Client: What chemical problem does this site on PagR, a transcriptional repressor from the Bacillus cereus group, pose for an antibody?

Consultant: The surface is mostly helical and mixes greasy leucine, isoleucine and methionine side chains with amides and charged groups. A binder has to cover the greasy parts while replacing the hydrogen bonds that polar groups otherwise make with water.

Client: The target is: MIIITNPKIECMDFEENSELLKIMGHPMRLKIIYELHKHKMLNGMQITNILNLPQSTVSQHICKMKGKILKGNRKGLEIYYSISNPKVEKIITLLIPNK

My starting Fv is: VH: QVQLVQSGAEVKKPGSSVKVSCKASGYTFTDYLISWVRQAPGQGLEWMGRINPLYGTTNYAQKFQGRVTITADKSTSTAYMELSSLRSEDTAVYYCARGGKHPRKPNALDYWGQGTTVTVSS VL: QSVLTQPPSASGTPGQRVTISCSGSSSDFGRAPVNWYQQLPGTAPKLLIYDNNKRPRGVPDRFSGSKSGTSASLAISGLQSEDEADYYCAAGLGKPLTLVFGGGIKLTVL

The predicted pose of the binder on its target:
């Protein structure tokens, strides 16, 4: 009798979650995630204006989060970002609850 | 009712500093940006900078970079603007104004303080 | 750097329609929302129009705004003596984003 286990699935869960937390673990990225949680969808200029940070800084952090945390949708000449990972929504609510 | 109430008029000597306060009421202070705008006698409006009171982040007009410091105290709902190394051309009325965090109104200044006259003379 | 150009003055008579212009030469002005402010003598500015053409609560509908390309306009219909004021256009321009005011236009009502 052959028992087939899938250790890749178990390792992938821990590795995936670890990488998620590593990407989130920057003060500016947490601020961006919080504002996107609050407003649901913002373009890069709106995020820059809300946070009152340099555009290049915001762009760098958005770039690090695309694919795992954020998704971008083109609307005309602008790209709008939203949180694409439900775990991220739960984590940000736990860490920074709305008052 | 949204209000921005500023500190009183100041008379200063060249080379000194001035710190103007702007107390906000009638809304959640940390939800909106605060801008500072000045107007020299007979002149137009000139944006100096702004602060996000939630994060303490600032953005200054290049002309004032190095001389202006904008701060906010969340516990008292008060913003401050400090201008150093004063010159006679800094004589102006200084306004605080509420800007938007809202995506549709990021730069709309919808409520203004009454203004603070700062006179710089020897 | 971006500059918003307004004529220095305009005039009209009561009941007339007056149009006040604002233009910018930079490419980012074409996509920037324009706001308009009214400043009565001796008072703080008041937001009159935001996002090109939207009125805040309490602003009469005889004030209207529009924007086309590099030009923005404020129109005042049914001109009244209390409309005598300075009018400023403004936009968020540049990188980093800064607020830029036009030079202002003094409107005189005959």
């Amino acid at each position: 009798m052959i028992i087939i286990t899938n250790p890749k699935i178990e390792c992938m869960d821990f590795e995936e979650n670890s990488e998620l937390l590593k990407i989130m673990g920057h003060p500016m990225r947490l601020k961006i995630i919080y504002e996107l949680h609050k407003h649901k969808m913002l373009n890069g200029m709106q995020i820059t204006n809300i946070l009152n940070l340099p555009q290049s800084t915001v762009s760098q952090h958005i770039c690090k989060m695309k694919g795992k945390i954020l998704k971008g949708n083109r609307k005309g000449l602008e790209i709008y970002y939203s949180i694409s990972n439900p775990k991220v929504e739960k984590i940000i609510t736990l860490l920074i609850p709305n008052k | 009712q949204v209000q921005l109430v500023q500190s009183g008029a100041e008379v200063k000597k060249p080379g000194s500093s001035v710190k103007v306060s702007c107390k906000a009421s009638g809304y959640t202070f940390t939800d909106y940006l605060i801008s500072w705008v000045r107007q020299a006698p007979g002149q137009g409006l000139e944006w100096m900078g702004r602060i996000n009171p939630l994060y303490g982040t600032t953005n200054y007009a290049q002309k004032f970079q190095g001389r202006v410091t904008i701060t906010a105290d969340k516990s008292t709902s008060t913003a401050y603007m400090e201008l150093s190394s004063l010159r006679s051309e800094d004589t102006a009325v200084y306004y605080c104004a509420r800007g938007g965090k809202h995506p549709r109104k990021p730069n709309a200044l919808d409520y203004w303080g009454q203004g603070t006259t700062v006179t710089v003379s020897s | 750097q971006s500059v918003l150009t307004q004529p220095p003055s305009a005039s009209g008579t009561p009941g007339q329609r007056v149009t006040i212009s604002c233009s910018g030469s930079s490419s980012d002005f074409g996509r920037a929302p324009v706001n308009w402010y009214q400043q009565l003598p001796g008072t703080a500015p008041k937001l009159l129009i935001y996002d090109n053409n939207k009125r805040p609560r309490g602003v009469p509908d005889r004030f209207s705004g529009s924007k086309s390309g590099t030009s923005a306009s404020l129109a005042i219909s049914g001109l009244q003596s209390e409309d005598e004021a300075d009018y400023y256009c403004a936009a968020g321009l540049g990188k980093p984003l800064t607020l830029v005011f036009g030079g202002g236009i003094k409107l005189t009502v005959l």

Consultant: Nothing here is measured in a lab; both the structures and the verdicts are computed predictions. Numbering runs sequentially along each chain. I mark antibody residues heavy or light, and all others belong to PagR. Each step is compared with the incumbent, the best design so far.

Client: Does heavy Thr57Ile, in CDR-H2, bind more tightly or more loosely than the start?

Consultant: More loosely, by prediction. Isoleucine keeps threonine's branching but lacks its hydroxyl. Neither design has a reliable placement on PagR, so contacts cannot explain the loss.

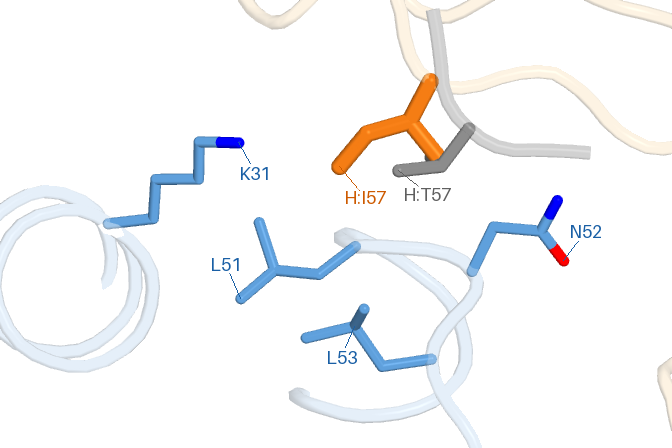
Heavy Thr57Ile near target Leu51, Asn52 and Leu53, with the old side chain gray, the new one orange and target residues blue. Each close-up shows one of several predicted models, with close polar atoms joined by dashes; the text counts only contacts that most of the models share.

Client: Is heavy Pro103Ser, in CDR-H3, a weaker or stronger partner?

Consultant: Weaker, the model suggests. Removing proline's ring may loosen the loop, though both poses are too uncertain to show what changes.

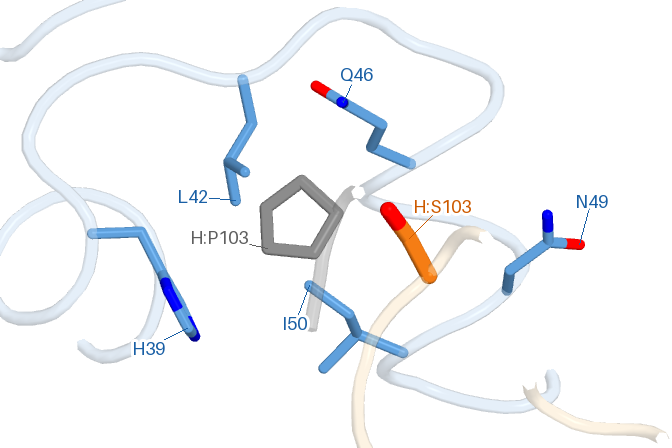
Heavy Pro103Ser near target His39, Leu42, Gln46 and Ile50.

Client: Is heavy Arg50Leu + Thr58Lys going to bind worse?

Consultant: Yes, it is predicted to. CDR-H2 loses a positive charge at one position and gains one at another. With no dependable pose and both mutations made together, I cannot assign the blame.

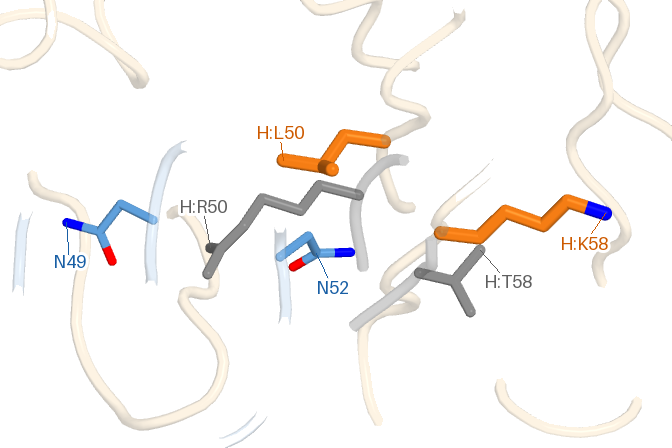
Heavy Arg50Leu + Thr58Lys near target Asn49 and Asn52.

Client: Does heavy Arg50Gln + Thr57Tyr tighten or loosen binding?

Consultant: The prediction is looser, so the start remains the incumbent. The pair removes a charge and adds a bulky ring in CDR-H2. Either could matter, and the placement is still unresolved.

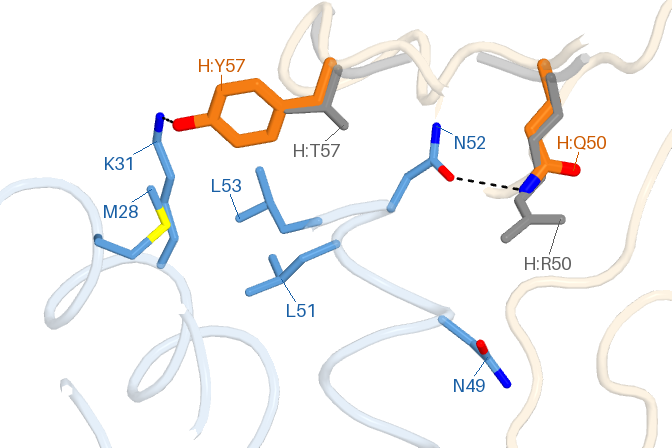
Heavy Arg50Gln + Thr57Tyr near target Asn49, Leu51, Asn52 and Leu53.

Client: Does light Gly94Asn, in CDR-L3, make a weaker or stronger partner?

Consultant: Stronger, as modelled, and it becomes the incumbent. The complex now has a credible pose, in which light Asn94 rests against Met45 and hydrogen-bonds to Asn49. Glycine has no side chain to offer either residue, and its flexibility may also leave the loop less settled.

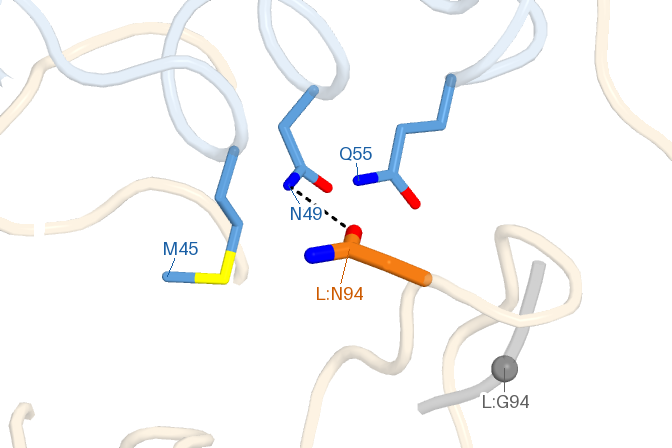
Light Gly94Asn near target Met45, Asn49 and Gln55, with the old binder laid onto the new pose.

Client: Will heavy Thr57Ala bind worse than this incumbent?

Consultant: Yes, far worse in the prediction. Heavy Thr57 hydrogen-bonds to the backbone of Leu51, bonds through its own backbone to target Asn52, and lies against Asn52 and Leu53. With alanine, the pose becomes unreliable. I suspect the missing hydroxyl, since a methyl group cannot satisfy a polar backbone group.

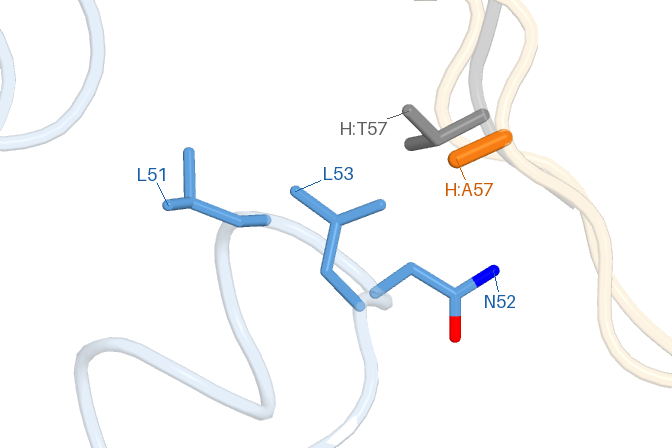
Heavy Thr57Ala near target Leu51, Asn52 and Leu53.

Client: Does heavy Tyr55Ser, also in CDR-H2, hold PagR more tightly or more loosely?

Consultant: Much more loosely, the model says. The tyrosine lies against Lys31, Glu35 and Leu51 and hydrogen-bonds to Glu35, whereas the variant has no trustworthy placement. Serine keeps a hydroxyl but probably lacks the ring's reach and broad packing surface.

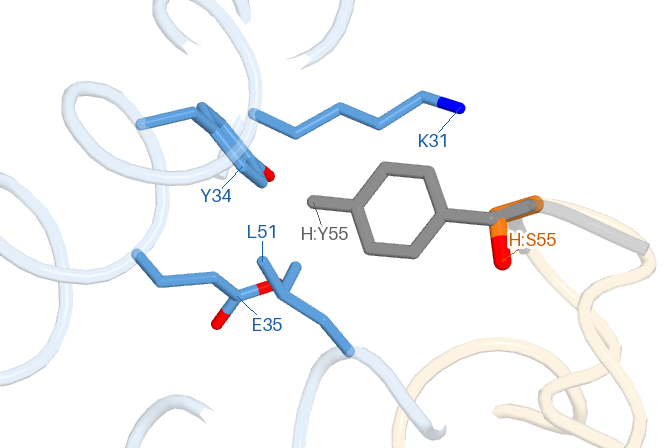
Heavy Tyr55Ser near target Lys31, Glu35 and Leu51, with the variant laid onto the earlier design's pose.

Client: Is heavy Asp31Tyr + Asn59Tyr weaker or stronger?

Consultant: Far weaker, as computed. In the incumbent, heavy Asp31 in CDR-H1 forms a salt bridge with Lys38, while heavy Asn59 in CDR-H2 only grazes target Asn52. The double mutant cannot be placed with confidence. Lost charge or added bulk could be responsible, and this step does not separate them.

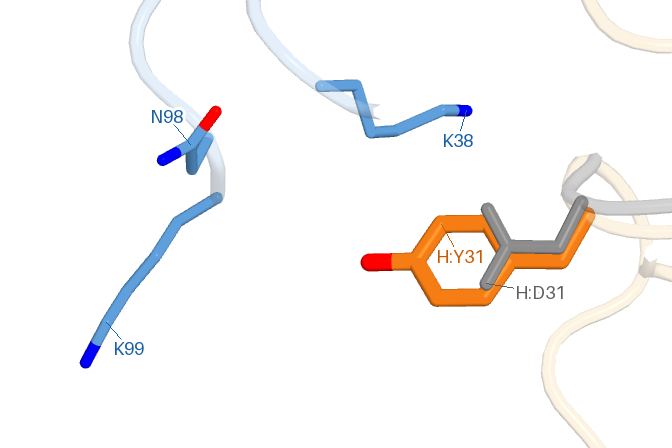
Heavy Asp31Tyr near target Lys38, Asn98 and Lys99.

Client: Is heavy Thr57Ser going to bind worse?

Consultant: No, predicted binding is about equal, and the incumbent stays. Serine reproduces threonine's hydrogen bonds and packing, although a backbone hydrogen bond between heavy Arg50 and target Asn52 drops out. Set beside the losses with alanine and isoleucine, this suggests that the hydroxyl matters more than the methyl.

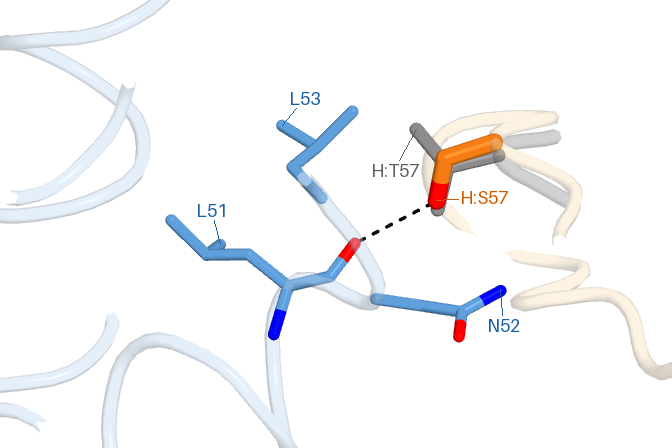
Heavy Thr57Ser near target Leu51, Asn52 and Leu53.

Client: Does heavy Asp31Glu bind more tightly or more loosely?

Consultant: Neither; it is expected to bind about as well, so aspartate stays. The longer glutamate keeps the charge but only brushes Lys38. The salt bridge therefore seems to contribute little.

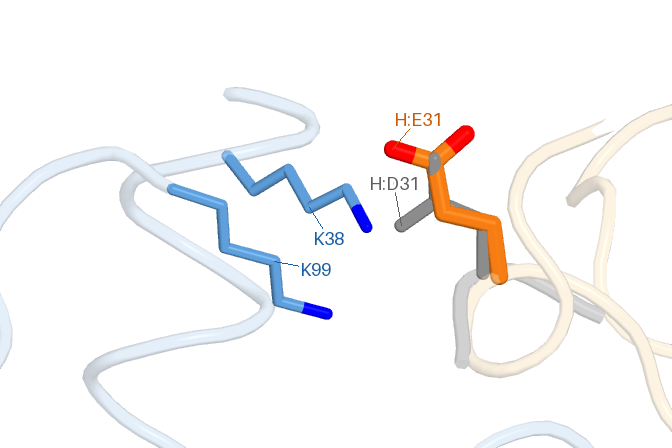
Heavy Asp31Glu near target Lys38 and Lys99.

Client: Is heavy Tyr55Arg a weaker or stronger partner?

Consultant: Much weaker, by prediction. Arginine might in principle pair with Glu35, but the tyrosine's packing and hydrogen bond give way to an uncertain pose. Nearby Lys31 may repel the new charge. Since serine also fares badly, the simpler inference is that this patch favors the aromatic ring.

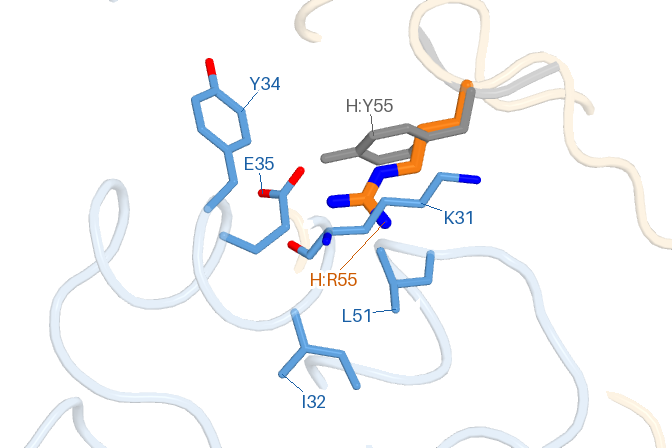
Heavy Tyr55Arg near target Lys31, Glu35 and Leu51, with the variant laid onto the earlier design's pose.

Client: Will heavy His102Pro, in CDR-H3, bind worse?

Consultant: No, it is predicted to bind better, and it is carried forward. Histidine makes no consistent contact, while proline sits against Ile50. Its compact nonpolar ring suits that side chain, and it may also stiffen the loop alongside heavy Pro103.

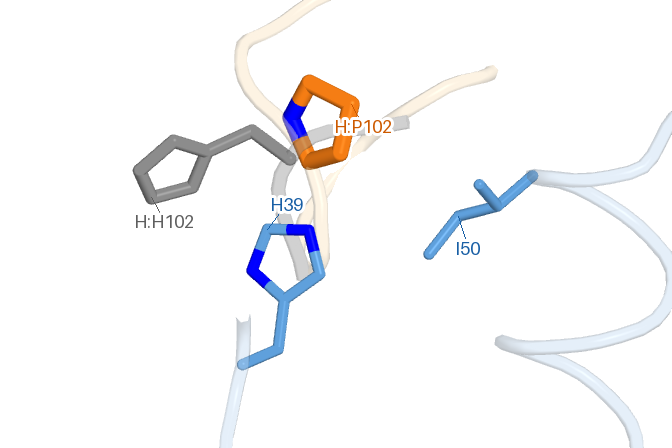
Heavy His102Pro near target His39 and Ile50.

Client: Does light Leu97Thr, in CDR-L3, tighten or loosen the grip?

Consultant: It loosens the modelled grip, so leucine stays. Leucine fits against Thr48 and Asn52, whereas the shorter, more polar threonine keeps no lasting contact. Heavy Arg50 also loses its hydrogen bond to Asn49 and its packing with target Asn52, and heavy Asp31 loses its salt bridge. The leucine may thus help seat both chains.

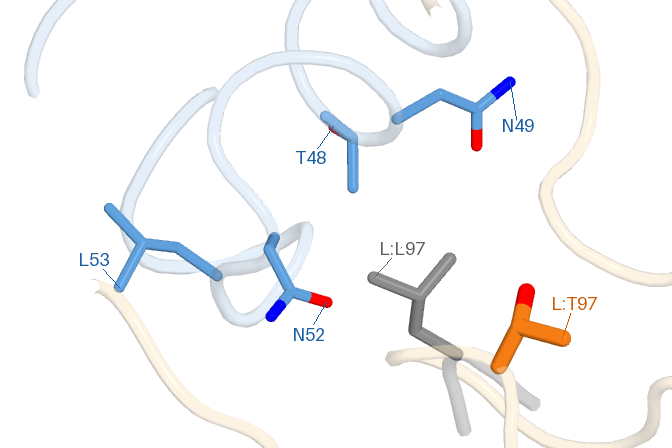
Light Leu97Thr near target Thr48, Asn49 and Asn52.

Client: Is heavy Leu54Tyr + Thr58Ser, in CDR-H2, weaker or stronger?

Consultant: Stronger in the prediction, and both mutations enter the incumbent. Heavy Leu54 only skims Tyr34 and Glu35, while the new tyrosine packs against Tyr34. At heavy position 58, either residue makes just glancing contact with target Asn52. Aromatic packing is a plausible explanation, but neither mutation is tested alone. The gain comes despite losing the salt bridge from heavy Asp31 to Lys38.

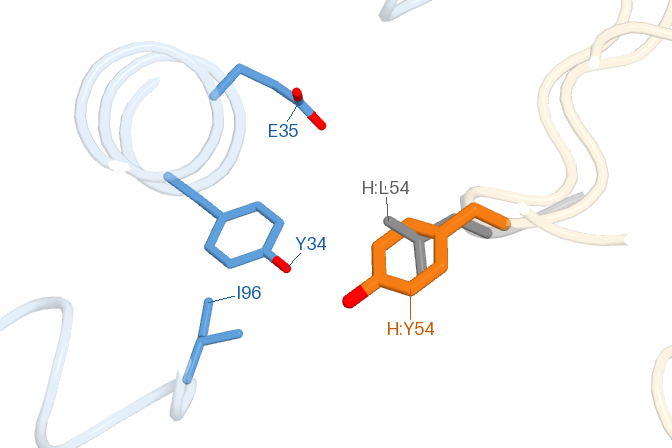
Heavy Leu54Tyr near target Tyr34, Glu35 and Ile96.

Client: Is light Asn94Gln going to bind worse?

Consultant: No, about equally in the model, and asparagine is retained. In this background both amides lean on Met45, so the position apparently tolerates an extra methylene.

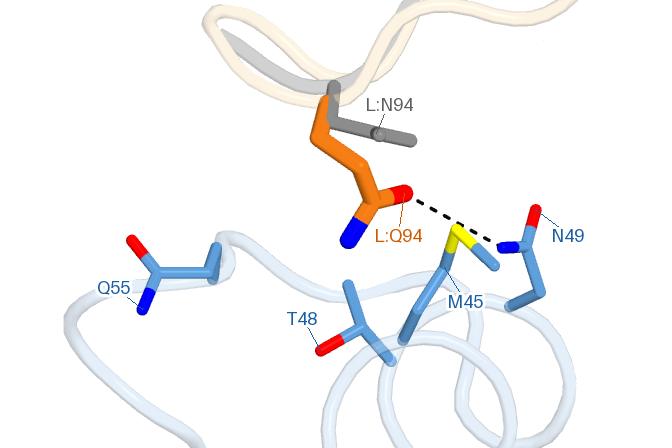
Light Asn94Gln near target Met45, Thr48 and Asn49.

Client: Does heavy Leu33Phe + light Asn94Gly bind more tightly or more loosely?

Consultant: Far more loosely, as predicted. In CDR-H1, heavy Leu33 scarcely reaches Asn49, while phenylalanine settles against Ile50, as does heavy Pro103. However, light Gly94 gives up Met45, and the backbone hydrogen bond between heavy Arg50 and target Asn52 disappears. The earlier gain from replacing this glycine makes its return a likely cause, though phenylalanine's own effect is unknown.

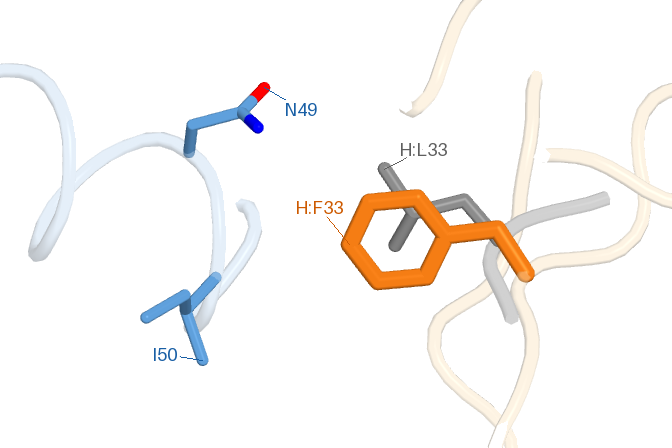
Heavy Leu33Phe near target Asn49 and Ile50.

Client: Is heavy Asn107Trp, in CDR-H3, a weaker or stronger partner?

Consultant: Stronger, the model indicates, and it becomes the incumbent. The asparagine hardly meets Asn49, whereas tryptophan, with its longer reach and ring NH donor, hydrogen-bonds to it. Elsewhere, heavy Pro103 gains packing against Ile50, light Arg31 forms a salt bridge with Glu78, and light Lys95 meets Gln55. The benefit may therefore include a better seating of the whole Fv.

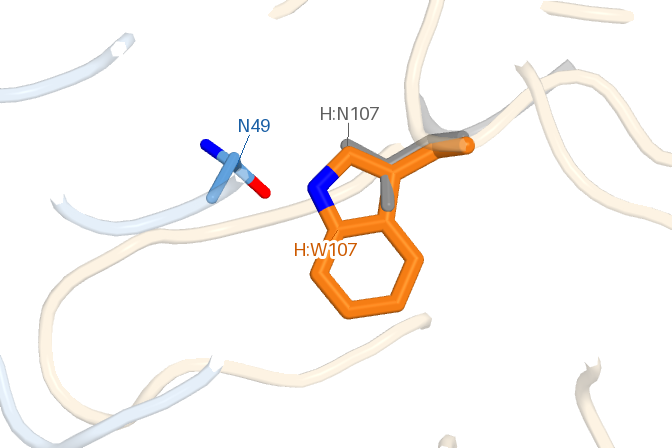
Heavy Asn107Trp near target Asn49.

Client: Which design ranks highest overall?

Consultant: This one: VH: QVQLVQSGAEVKKPGSSVKVSCKASGYTFTDYLISWVRQAPGQGLEWMGRINPYYGTSNYAQKFQGRVTITADKSTSTAYMELSSLRSEDTAVYYCARGGKPPRKPWALDYWGQGTTVTVSS VL: QSVLTQPPSASGTPGQRVTISCSGSSSDFGRAPVNWYQQLPGTAPKLLIYDNNKRPRGVPDRFSGSKSGTSASLAISGLQSEDEADYYCAAGLNKPLTLVFGGGIKLTVL

It carries heavy Leu54Tyr + Thr58Ser + His102Pro + Asn107Trp and light Gly94Asn. Its predicted binding is far better than that of the start, and its interface is modelled with confidence.

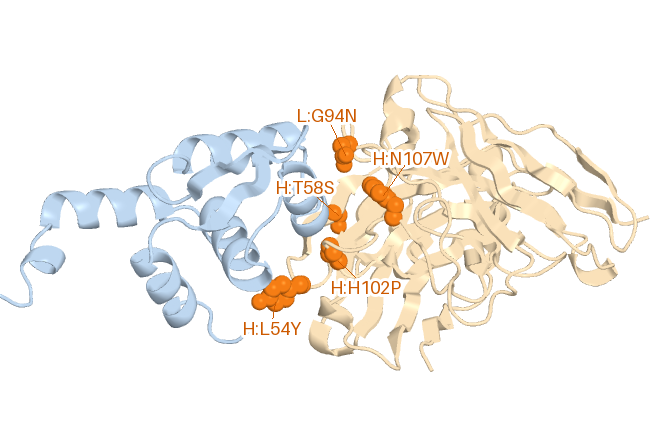
The whole final complex, with the target pale blue, the binder pale orange and side chains that differ from the start as orange spheres.

Client: What does PagR want from a binder, then?

Consultant: The predictions favor hydrogen bonds to the stretch from Asn49 to Asn52, surrounded by close packing. Heavy Arg50, heavy Trp107 and light Asn94 all bond to Asn49, and the arginine also reaches target Asn52. Heavy Asn52 and heavy Thr57 bond to the backbones of Ile50 and Leu51, respectively. Heavy position 57 does best with a small hydroxyl side chain, threonine or serine, and light position 94 with either amide against Met45.

Around that center, the models favor rings and nonpolar bulk. Heavy Tyr55 covers Lys31, Glu35 and Leu51, and heavy Tyr54 meets Tyr34, although its benefit is seen only in a pair. Prolines at heavy positions 102 and 103 cover Ile50, with the latter extending to His39, Leu42 and Gln46. Light Leu97 fills in beside Thr48 and Asn52. The salt bridge to Lys38 looks dispensable.

The predictions argue against removing the hydroxyl at heavy 57, putting serine or arginine at heavy 55, serine at heavy 103, threonine at light 97, or glycine at light 94. Replacing heavy Arg50 also looks risky, though that evidence comes only from paired mutations with uncertain poses.